The target is a protein-tyrosine-phosphatase from Gammaproteobacteria.

Target sequence: MAIISLNYRRVSALFSNILICCVGNICRSPMAEALFRQQAATQLNEKTQILSAGTQGLIGHAPDPKAIALMAEHNLDISGYGGTKLNTELAHWAHIILVMETSQKQVVEQRYPTTRGKVFRLLEDERQDIPDPYRQDIEAFKSALILIEQGVEQWVGKLR

Starting minibinder sequence: MSEEKKERIIEIIEEFIKDQDYLEKEMKKALKEGDDEEFEDLALRSLRQIVVFFMLLEAVLKK

Co-folded model of the target and the binder:
């Protein structure tokens, strides 16, 4: 019964529009978007939409080659992603915004007042930032990916 | 319960109160302006904040 299904999945219906943010939208948030979308497909409401953007997003730029390589190891192709810059429309569209660092939460909330109260760190439960691996080696990207995977799993679990 | 957990609980409550106070102000403004769509959007935002508040508290208390 559709009504019973909606009542059972009440939480995920409230949070259909999920926005994941970092600075450039080329290293951290593309990996987080792909992983979140993968887990959401089996665990969250079908209407769930996951996007990513950057507070200083590189519009139209592909993800960092190291991010593409790591996602390919997870059977996820992000090579066709194009960077997006956070803007008023995306800020309003999002029901929840997941950021990599505490400083990004502050910047987003200050620039976009409509986001107050819906911006959280991806590792909010750990009160932890996910460092930017930009211009660093593959080990820095792997370290960030471990933290990203943990945060994605935790938020998908909360939203189920 | 550790001092770290106690401090986290207080932080979650303080952020929740601050964010709800902001939404209350915006809802009063929307009501004054007769902006029914904005009022309803703000009410849903408030509900989402309440749900996340419970999720964050549950995470602390479950550990």
């Amino acid at each position: 019964m559709a009504i019973i299904s909606l009542n059972y999945r009440r939480v995920s219906a409230l949070f259909s529009n999920i926005l994941i943010c970092c600075v450039g939208n080329i290293c951290r948030s593309p990996m987080a978007e792909a992983l979140f979308r993968q887990q959401a497909a089996t665990q969250l409401n079908e209407k769930t939409q996951i996007l990513s953007a950057g507070t200083q997003g590189l519009i139209g730029h592909a993800p960092d080659p190291k991010a593409i390589a790591l996602m390919a190891e997870h059977n996820l192709d992000i090579s066709g992603y194009g960077g997006t810059k956070l803007n008023t429309e995306l800020a309003h569209w999002a029901h929840i915004i997941l950021v990599m660092e505490t400083s990004q939460k502050q910047v987003v909330e200050q620039r976009y007042p409509t986001t107050r109260g819906k911006v959280f760190r991806l590792l909010e439960d750990e009160r932890q930032d996910i460092p930017d691996p930009y211009r660093q080696d593959i080990e820095a990207f792997k370290s960030a990916l471990i933290l990203i995977e943990q945060g994605v799993e935790q938020w998908v679990g909360k939203l189920r | 319960m550790s001092e770290e957990k106690k401090e986290r609980i207080i932080e979650i409550i303080e952020e929740f109160i601050k964010d709800q106070d902001y939404l209350e102000k915006e809802m009063k403004k929307a009501l004054k302006e007769g902006d029914d769509e904005e009022f309803e959007d703000l009410a849903l935002r408030s509900l989402r904040q309440i749900v996340v508040f419970f999720m964050l508290l549950e995470a602390v208390l479950k550990k």

All structures and effects described here are computed predictions for the binding interface, not measurements.

## Step 1: Arg45 to Gln

Arg45, in the binder's second helix, lies against target Thr114 and hydrogen-bonds to its backbone, close to the positive charge of target Lys118. Mutating it to Gln gives a predicted gain, and this design becomes the reference for further mutations. Gln45 hydrogen-bonds to the target backbone at both Thr114 and Arg116. A neutral amide probably suits this spot because it offers hydrogen bonds without repelling the lysine.

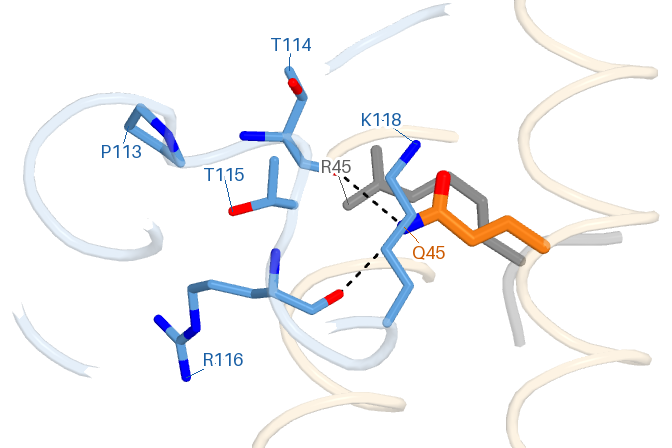
Arg45 to Gln near target Thr114, Arg116 and Lys118, with the old side chain gray, the new one orange and target residues blue. Here and below, any dashes link polar atoms that lie close in one sampled model; some don't hold up in repeat predictions, and the text doesn't count them.

## Step 2: Lys63 to Arg

Lys63, the binder's last residue, has no lasting contact with the target. With Arg here, predicted binding is essentially unchanged, and the reference stays. Arg63 reaches the backbone of target Asp125 and forms a salt bridge with target Glu126, but such contacts may be worth little at a flexible chain end.

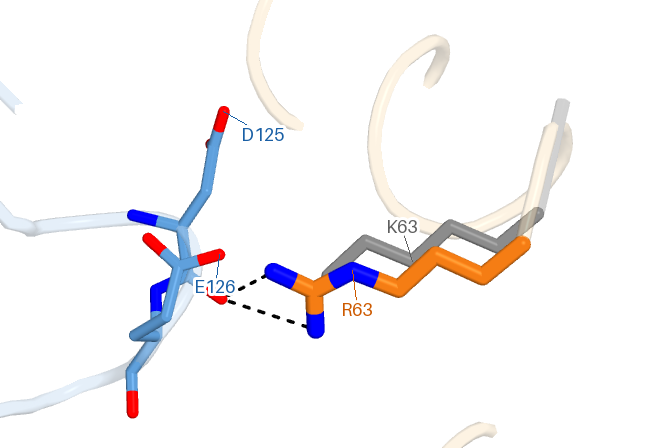
Lys63 to Arg, with target Asp125 and Glu126.

## Step 3: Arg48 to Met

In the second helix, Arg48 rests against target Leu14, Phe15 and His95, hydrogen-bonding to the Leu14 backbone and to His95. Met is predicted to destabilize the complex, so Arg stays. Met48 touches the same residues but loses the hydrogen bonds, while binder Leu47 and Leu56 also lose contacts. The site seems to need arginine's polar tip as well as its greasy stem.

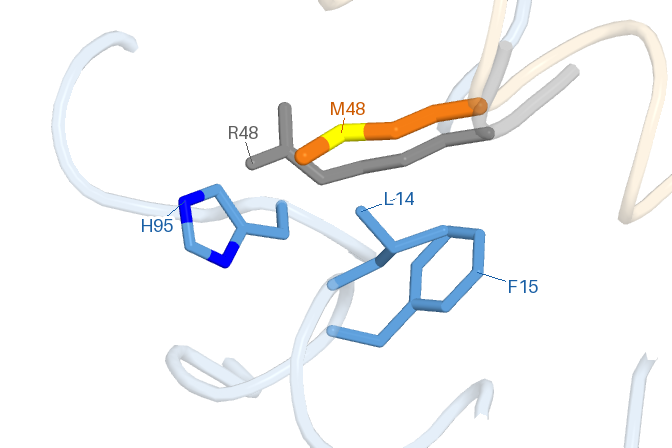
Arg48 to Met, with target Leu14, Phe15 and His95.

## Step 4: Asp41 to Tyr

Asp41, earlier in the same helix, only grazes target His92. Tyr makes no appreciable predicted difference and is set aside. It leans on His92 and hydrogen-bonds to target Lys118, but binder Gln45 loses its bonds to the target backbone, so the changes may cancel.

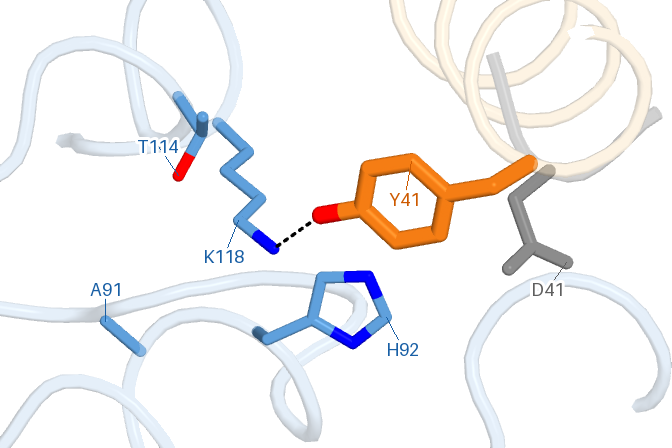
Asp41 to Tyr, with target His92 and Lys118.

## Step 5: Phe53 to Tyr

Phe53, in the second helix, makes no consistent target contact. Changing it to Tyr leaves predicted binding level, and Phe remains. Tyr53 does meet target Phe120, a reminder that an added contact need not improve an interface.

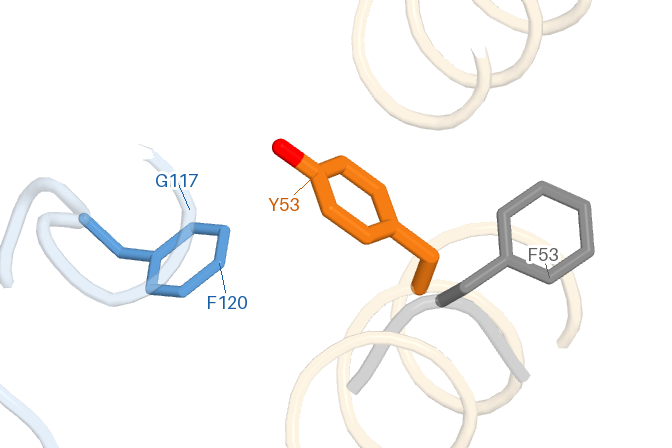
Phe53 to Tyr, with target Gly117 and Phe120.

## Step 6: Glu4 to Pro

Glu4, near the start of the first helix, brushes target Arg127. Pro is neutral in the prediction and is not kept. It touches Arg127 just as lightly, though binder Gln49 loses its hydrogen bond to the backbone of target Arg116. Helices often tolerate proline in their first turn.

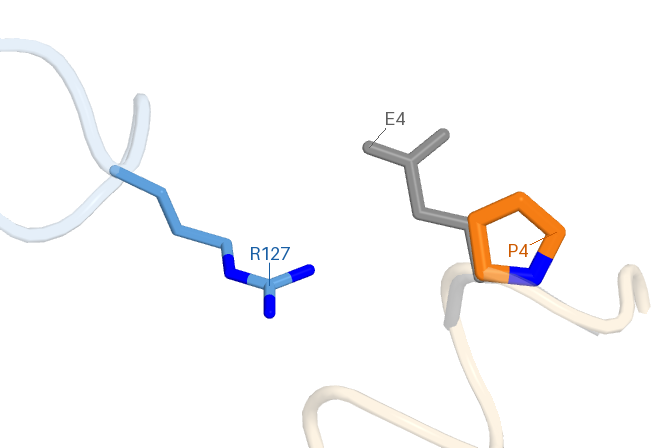
Glu4 to Pro, with target Arg127.

## Step 7: Val51 to Met

From the second helix, Val51 contacts target Val11 and Phe15. Met brings neither a predicted gain nor a loss, so the reference holds. The longer side chain meets the same partners, suggesting that valine already covers this hydrophobic patch adequately.

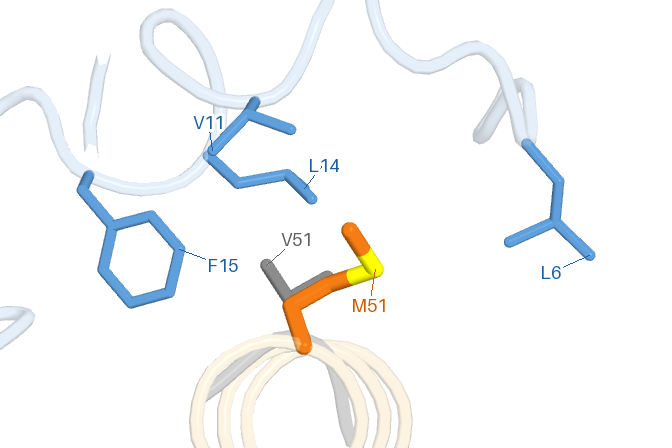
Val51 to Met, with target Val11 and Phe15.

## Step 8: Asp19 to Arg

Asp19, in the first helix, sits against target Gly117. The mutation to Arg causes a large predicted loss and is discarded. Arg19 lies along target Arg116 and Gly117, with its charge near target Lys105, and binder Tyr22 loses its hold on target Pro113 and Arg116. Charge repulsion and the disturbed tyrosine probably both contribute.

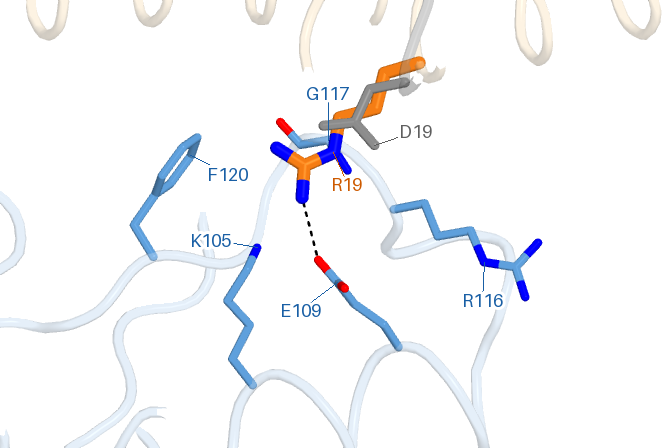
Asp19 to Arg, with target Lys105, Arg116 and Gly117.

## Step 9: Leu44 to Asp and Arg48 to Met

Leu44, in the second helix, lightly touches target Leu14, while Arg48 contacts target Leu14, Phe15 and His95. With Asp and Met in their places, predicted binding is much weaker, and both are dropped. Asp44 makes no steady contact, and Met48 keeps only Phe15 and His95. Since Met48 alone costs less, Asp44 likely adds harm, perhaps by placing a charge beside a hydrophobic patch.

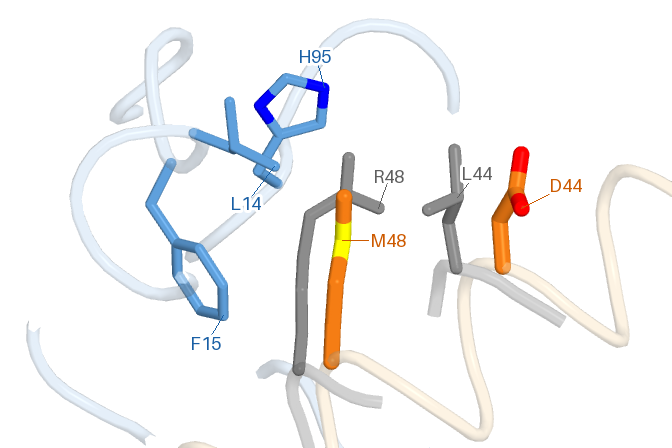
Leu44 to Asp and Arg48 to Met, with target Leu14, Phe15 and His95.

## Step 10: Glu15 to Asp

Glu15, in the binder's first helix, forms a salt bridge with target Lys105. Shortening it to Asp has no clear predicted effect, and Glu is retained. Asp15 no longer reaches the target, so this bridge appears to contribute little.

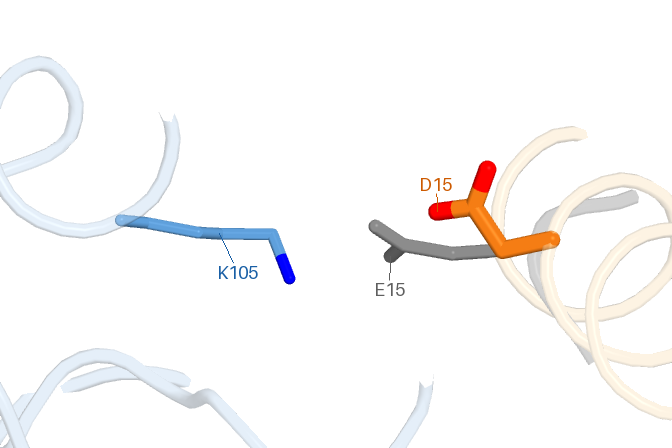
Glu15 to Asp, with target Lys105.

## Step 11: Leu47 to Arg and Glu58 to Asp

In the second helix, Leu47 lies against target Leu14, and Glu58 skims target Tyr8. Mutating them to Arg and Asp leaves predicted stability about the same, and neither is adopted. Asp58 falls out of contact, while Arg47 still meets Leu14, plausibly using its aliphatic stem as a stand-in for leucine.

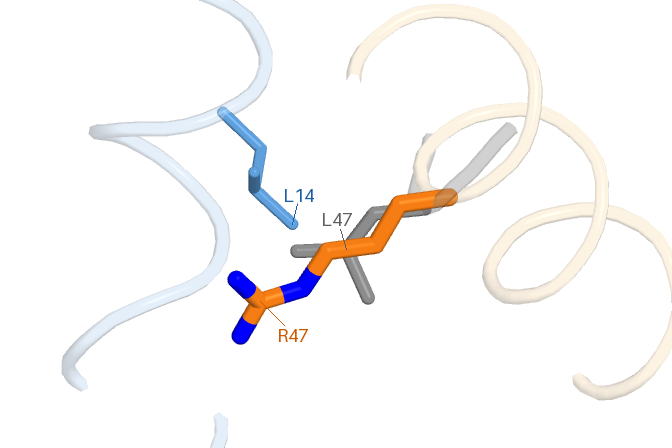
Leu47 to Arg, with target Leu14.

## Step 12: Arg8 to Lys

Arg8, in the first helix, forms a salt bridge and a backbone hydrogen bond with target Glu124. It also touches target Arg127 and lies near target Arg121, both of like charge. The Lys variant is predicted to bind about as well, and Arg stays. Lys8 keeps only the Arg127 contact, so reduced repulsion may offset the lost bonds.

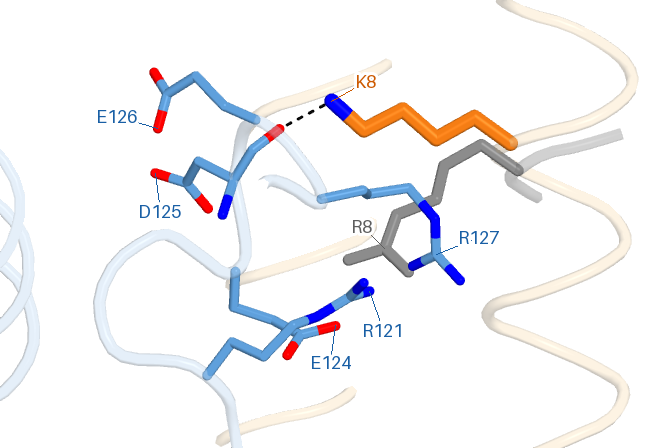
Arg8 to Lys, with target Arg121, Glu124 and Arg127.

## Step 13: Gln45 to Gly and Lys63 to Arg

Gln45 hydrogen-bonds to the target backbone at Thr114 and Arg116, whereas Lys63 has no regular partner. Gly and Arg together give a predicted loss and are not carried forward. Arg63 again reaches target Asp125 and Glu126, but Gly45 loses contact. Because Arg63 alone is neutral, glycine is the likely cause: it removes the bonding side chain and tends to loosen a helix.

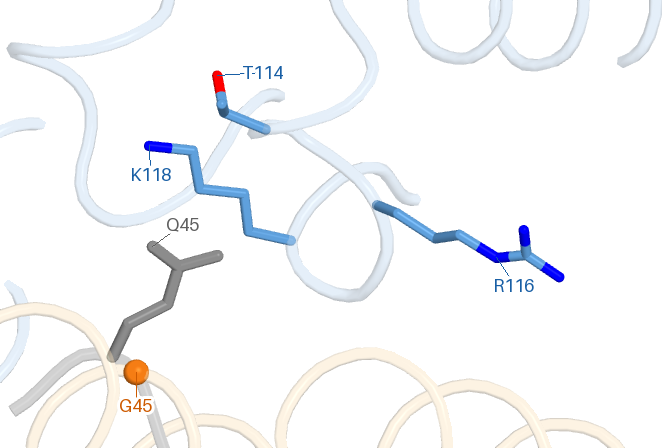
Gln45 to Gly, with target Thr114, Arg116 and Lys118.

## Step 14: Glu11 to Arg and Phe54 to Arg

Glu11, in the first helix, makes a salt bridge with target Arg127, and Phe54, in the second, grazes target Ile4. Arg at both positions is predicted to destabilize the complex, so the reference stands. Arg11 turns attraction into repulsion, and Arg54 finds no partner. The charge reversal is a plausible cause, but the pair does not separate the two effects.

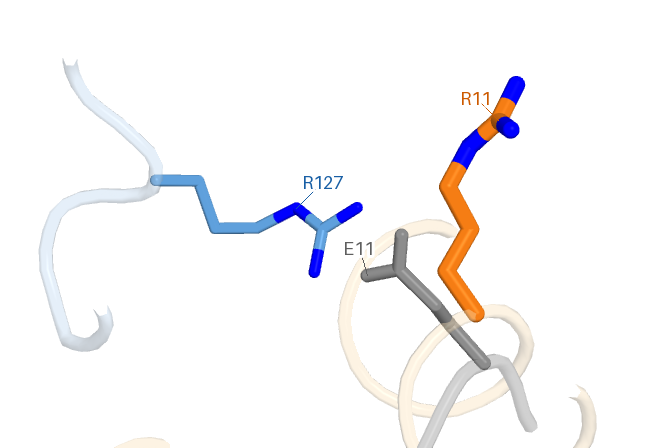
Glu11 to Arg, with target Arg127.

## Step 15: Phe54 to His and Ala59 to Arg

Phe54 has only its faint contact with target Ile4, and Ala59, late in the second helix, just reaches target Asp125 and Lys158. Predicted binding holds steady with His and Arg, and neither is kept. His54 loses touch with the target. Arg59 forms salt bridges with target Asp125 and Glu126, but the nearby charge of Lys158 may blunt their benefit.

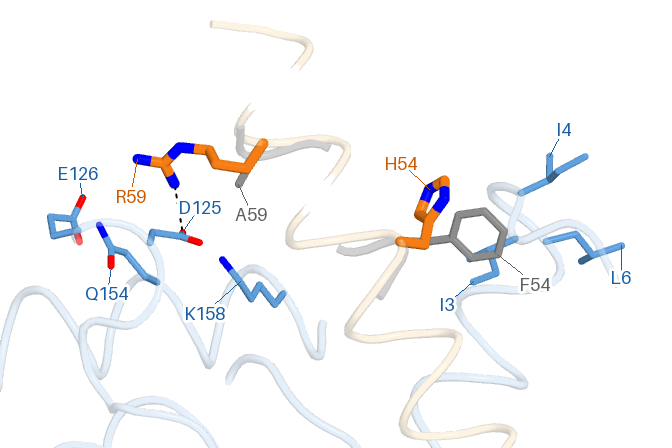
Phe54 to His and Ala59 to Arg, with target Ile4, Asp125, Glu126 and Lys158.

## Step 16: Met55 to Leu and Lys63 to Arg

Met55, in the second helix, rests on target Lys158, and Lys63 has no stable contact. With Leu and Arg, predicted binding is stronger, and both enter the reference. Leu55 keeps the Lys158 contact, while Arg63 only brushes target Asp125. Arg63 alone is neutral, which points to Leu55. The contacts do not show why, though the less flexible leucine may settle more readily against the lysine's stem.

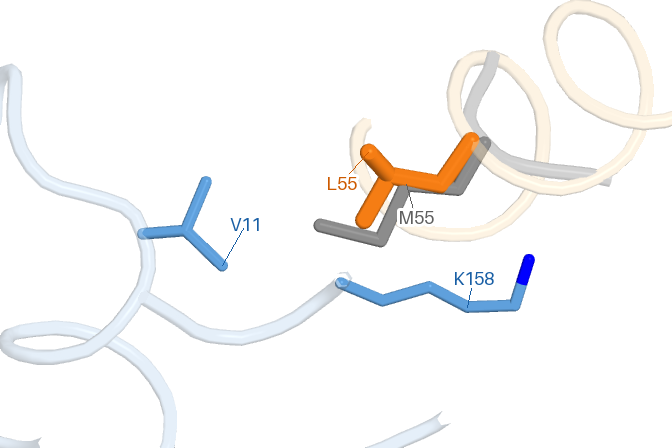
Met55 to Leu, with target Val11 and Lys158.

## Step 17: Gln49 to Ser

Gln49, midway along the second helix, touches target Gly117 and hydrogen-bonds to the backbone of target Arg116. Ser is predicted to stabilize the complex and joins the reference. Ser49 stays against Gly117 without that bond, and binder Gln45 now contacts target Lys118. The same shifts appear in neutral steps, so they do not explain the gain. Perhaps a smaller side chain fits better against this target loop.

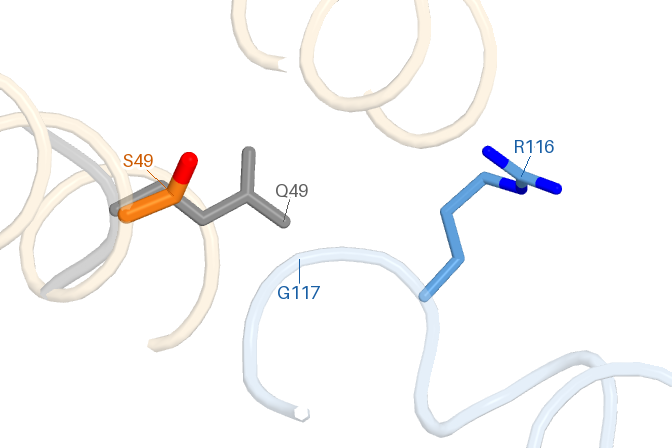
Gln49 to Ser, with target Arg116 and Gly117.

## Step 18: Leu47 to Ile

Leu47 still lies against target Leu14. Its isomer Ile produces no notable predicted change, so Leu stays. Ile47 makes only glancing contact with Leu14, suggesting that close packing from this position is not critical.

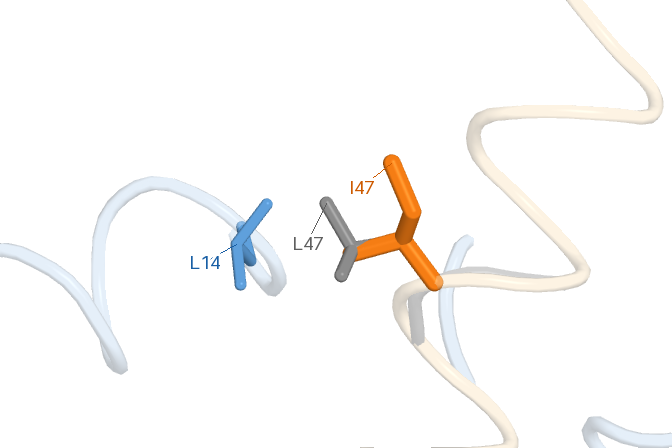
Leu47 to Ile, with target Leu14.

## Step 19: Arg63 to Lys

In the current reference, Arg63 forms a salt bridge with target Glu126. Returning to Lys leaves predicted binding much the same, and Arg remains. Lys63 only skims target Asp125 and Glu126. This supports Leu55 as the source of the predicted gain in step 16.

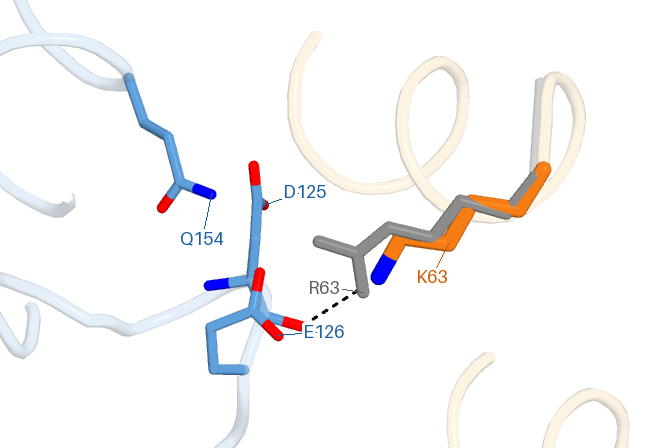
Arg63 to Lys, with target Asp125 and Glu126.

## The resulting design

The best design comes from step 17 and carries Arg45 to Gln, Gln49 to Ser, Met55 to Leu and Lys63 to Arg. Its predicted binding is much stronger than that of the starting design, and its interface is modelled with confidence.

Final sequence: MSEEKKERIIEIIEEFIKDQDYLEKEMKKALKEGDDEEFEDLALQSLRSIVVFFLLLEAVLKR

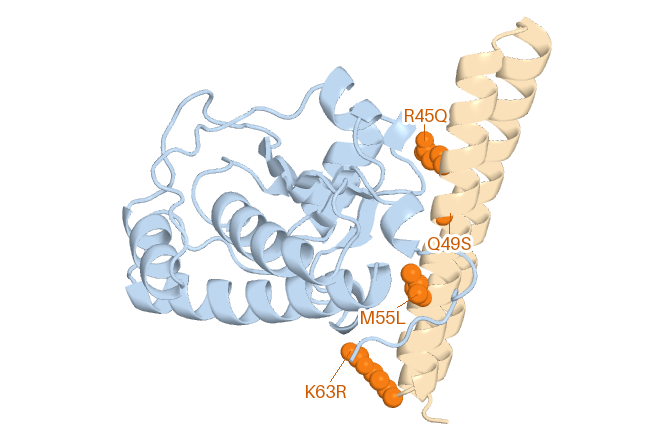
The whole final complex, with the target pale blue, the binder pale orange and the side chains that differ from the start as orange spheres.

## What this target wants from a binder

The predictions favor a second helix that combines hydrophobic cover with well-placed hydrogen bonds. Binder Val51, Val52 and Leu56 cover target Val11, Phe15, Phe120 and Trp155, although positions 52 and 56 are untested. Position 48 favors Arg, which both lies on the target and hydrogen-bonds to it, and position 55 favors Leu against target Lys158. Facing the target stretch from Thr114 to Lys118, the preferred residues are neutral and polar: Gln at 45 and the small Ser at 49.

On the first helix, the models favor keeping Tyr22 against target Pro113 and Arg116, with acidic Asp19 and Glu11 facing target Arg116 and Arg127. The main things to avoid are positive charge at 19 or 45, and possibly 11, a purely hydrophobic residue at 48, Gly at 45 and probably Asp at 44. Extra salt bridges to target Asp125 and Glu126 bring no clear predicted benefit.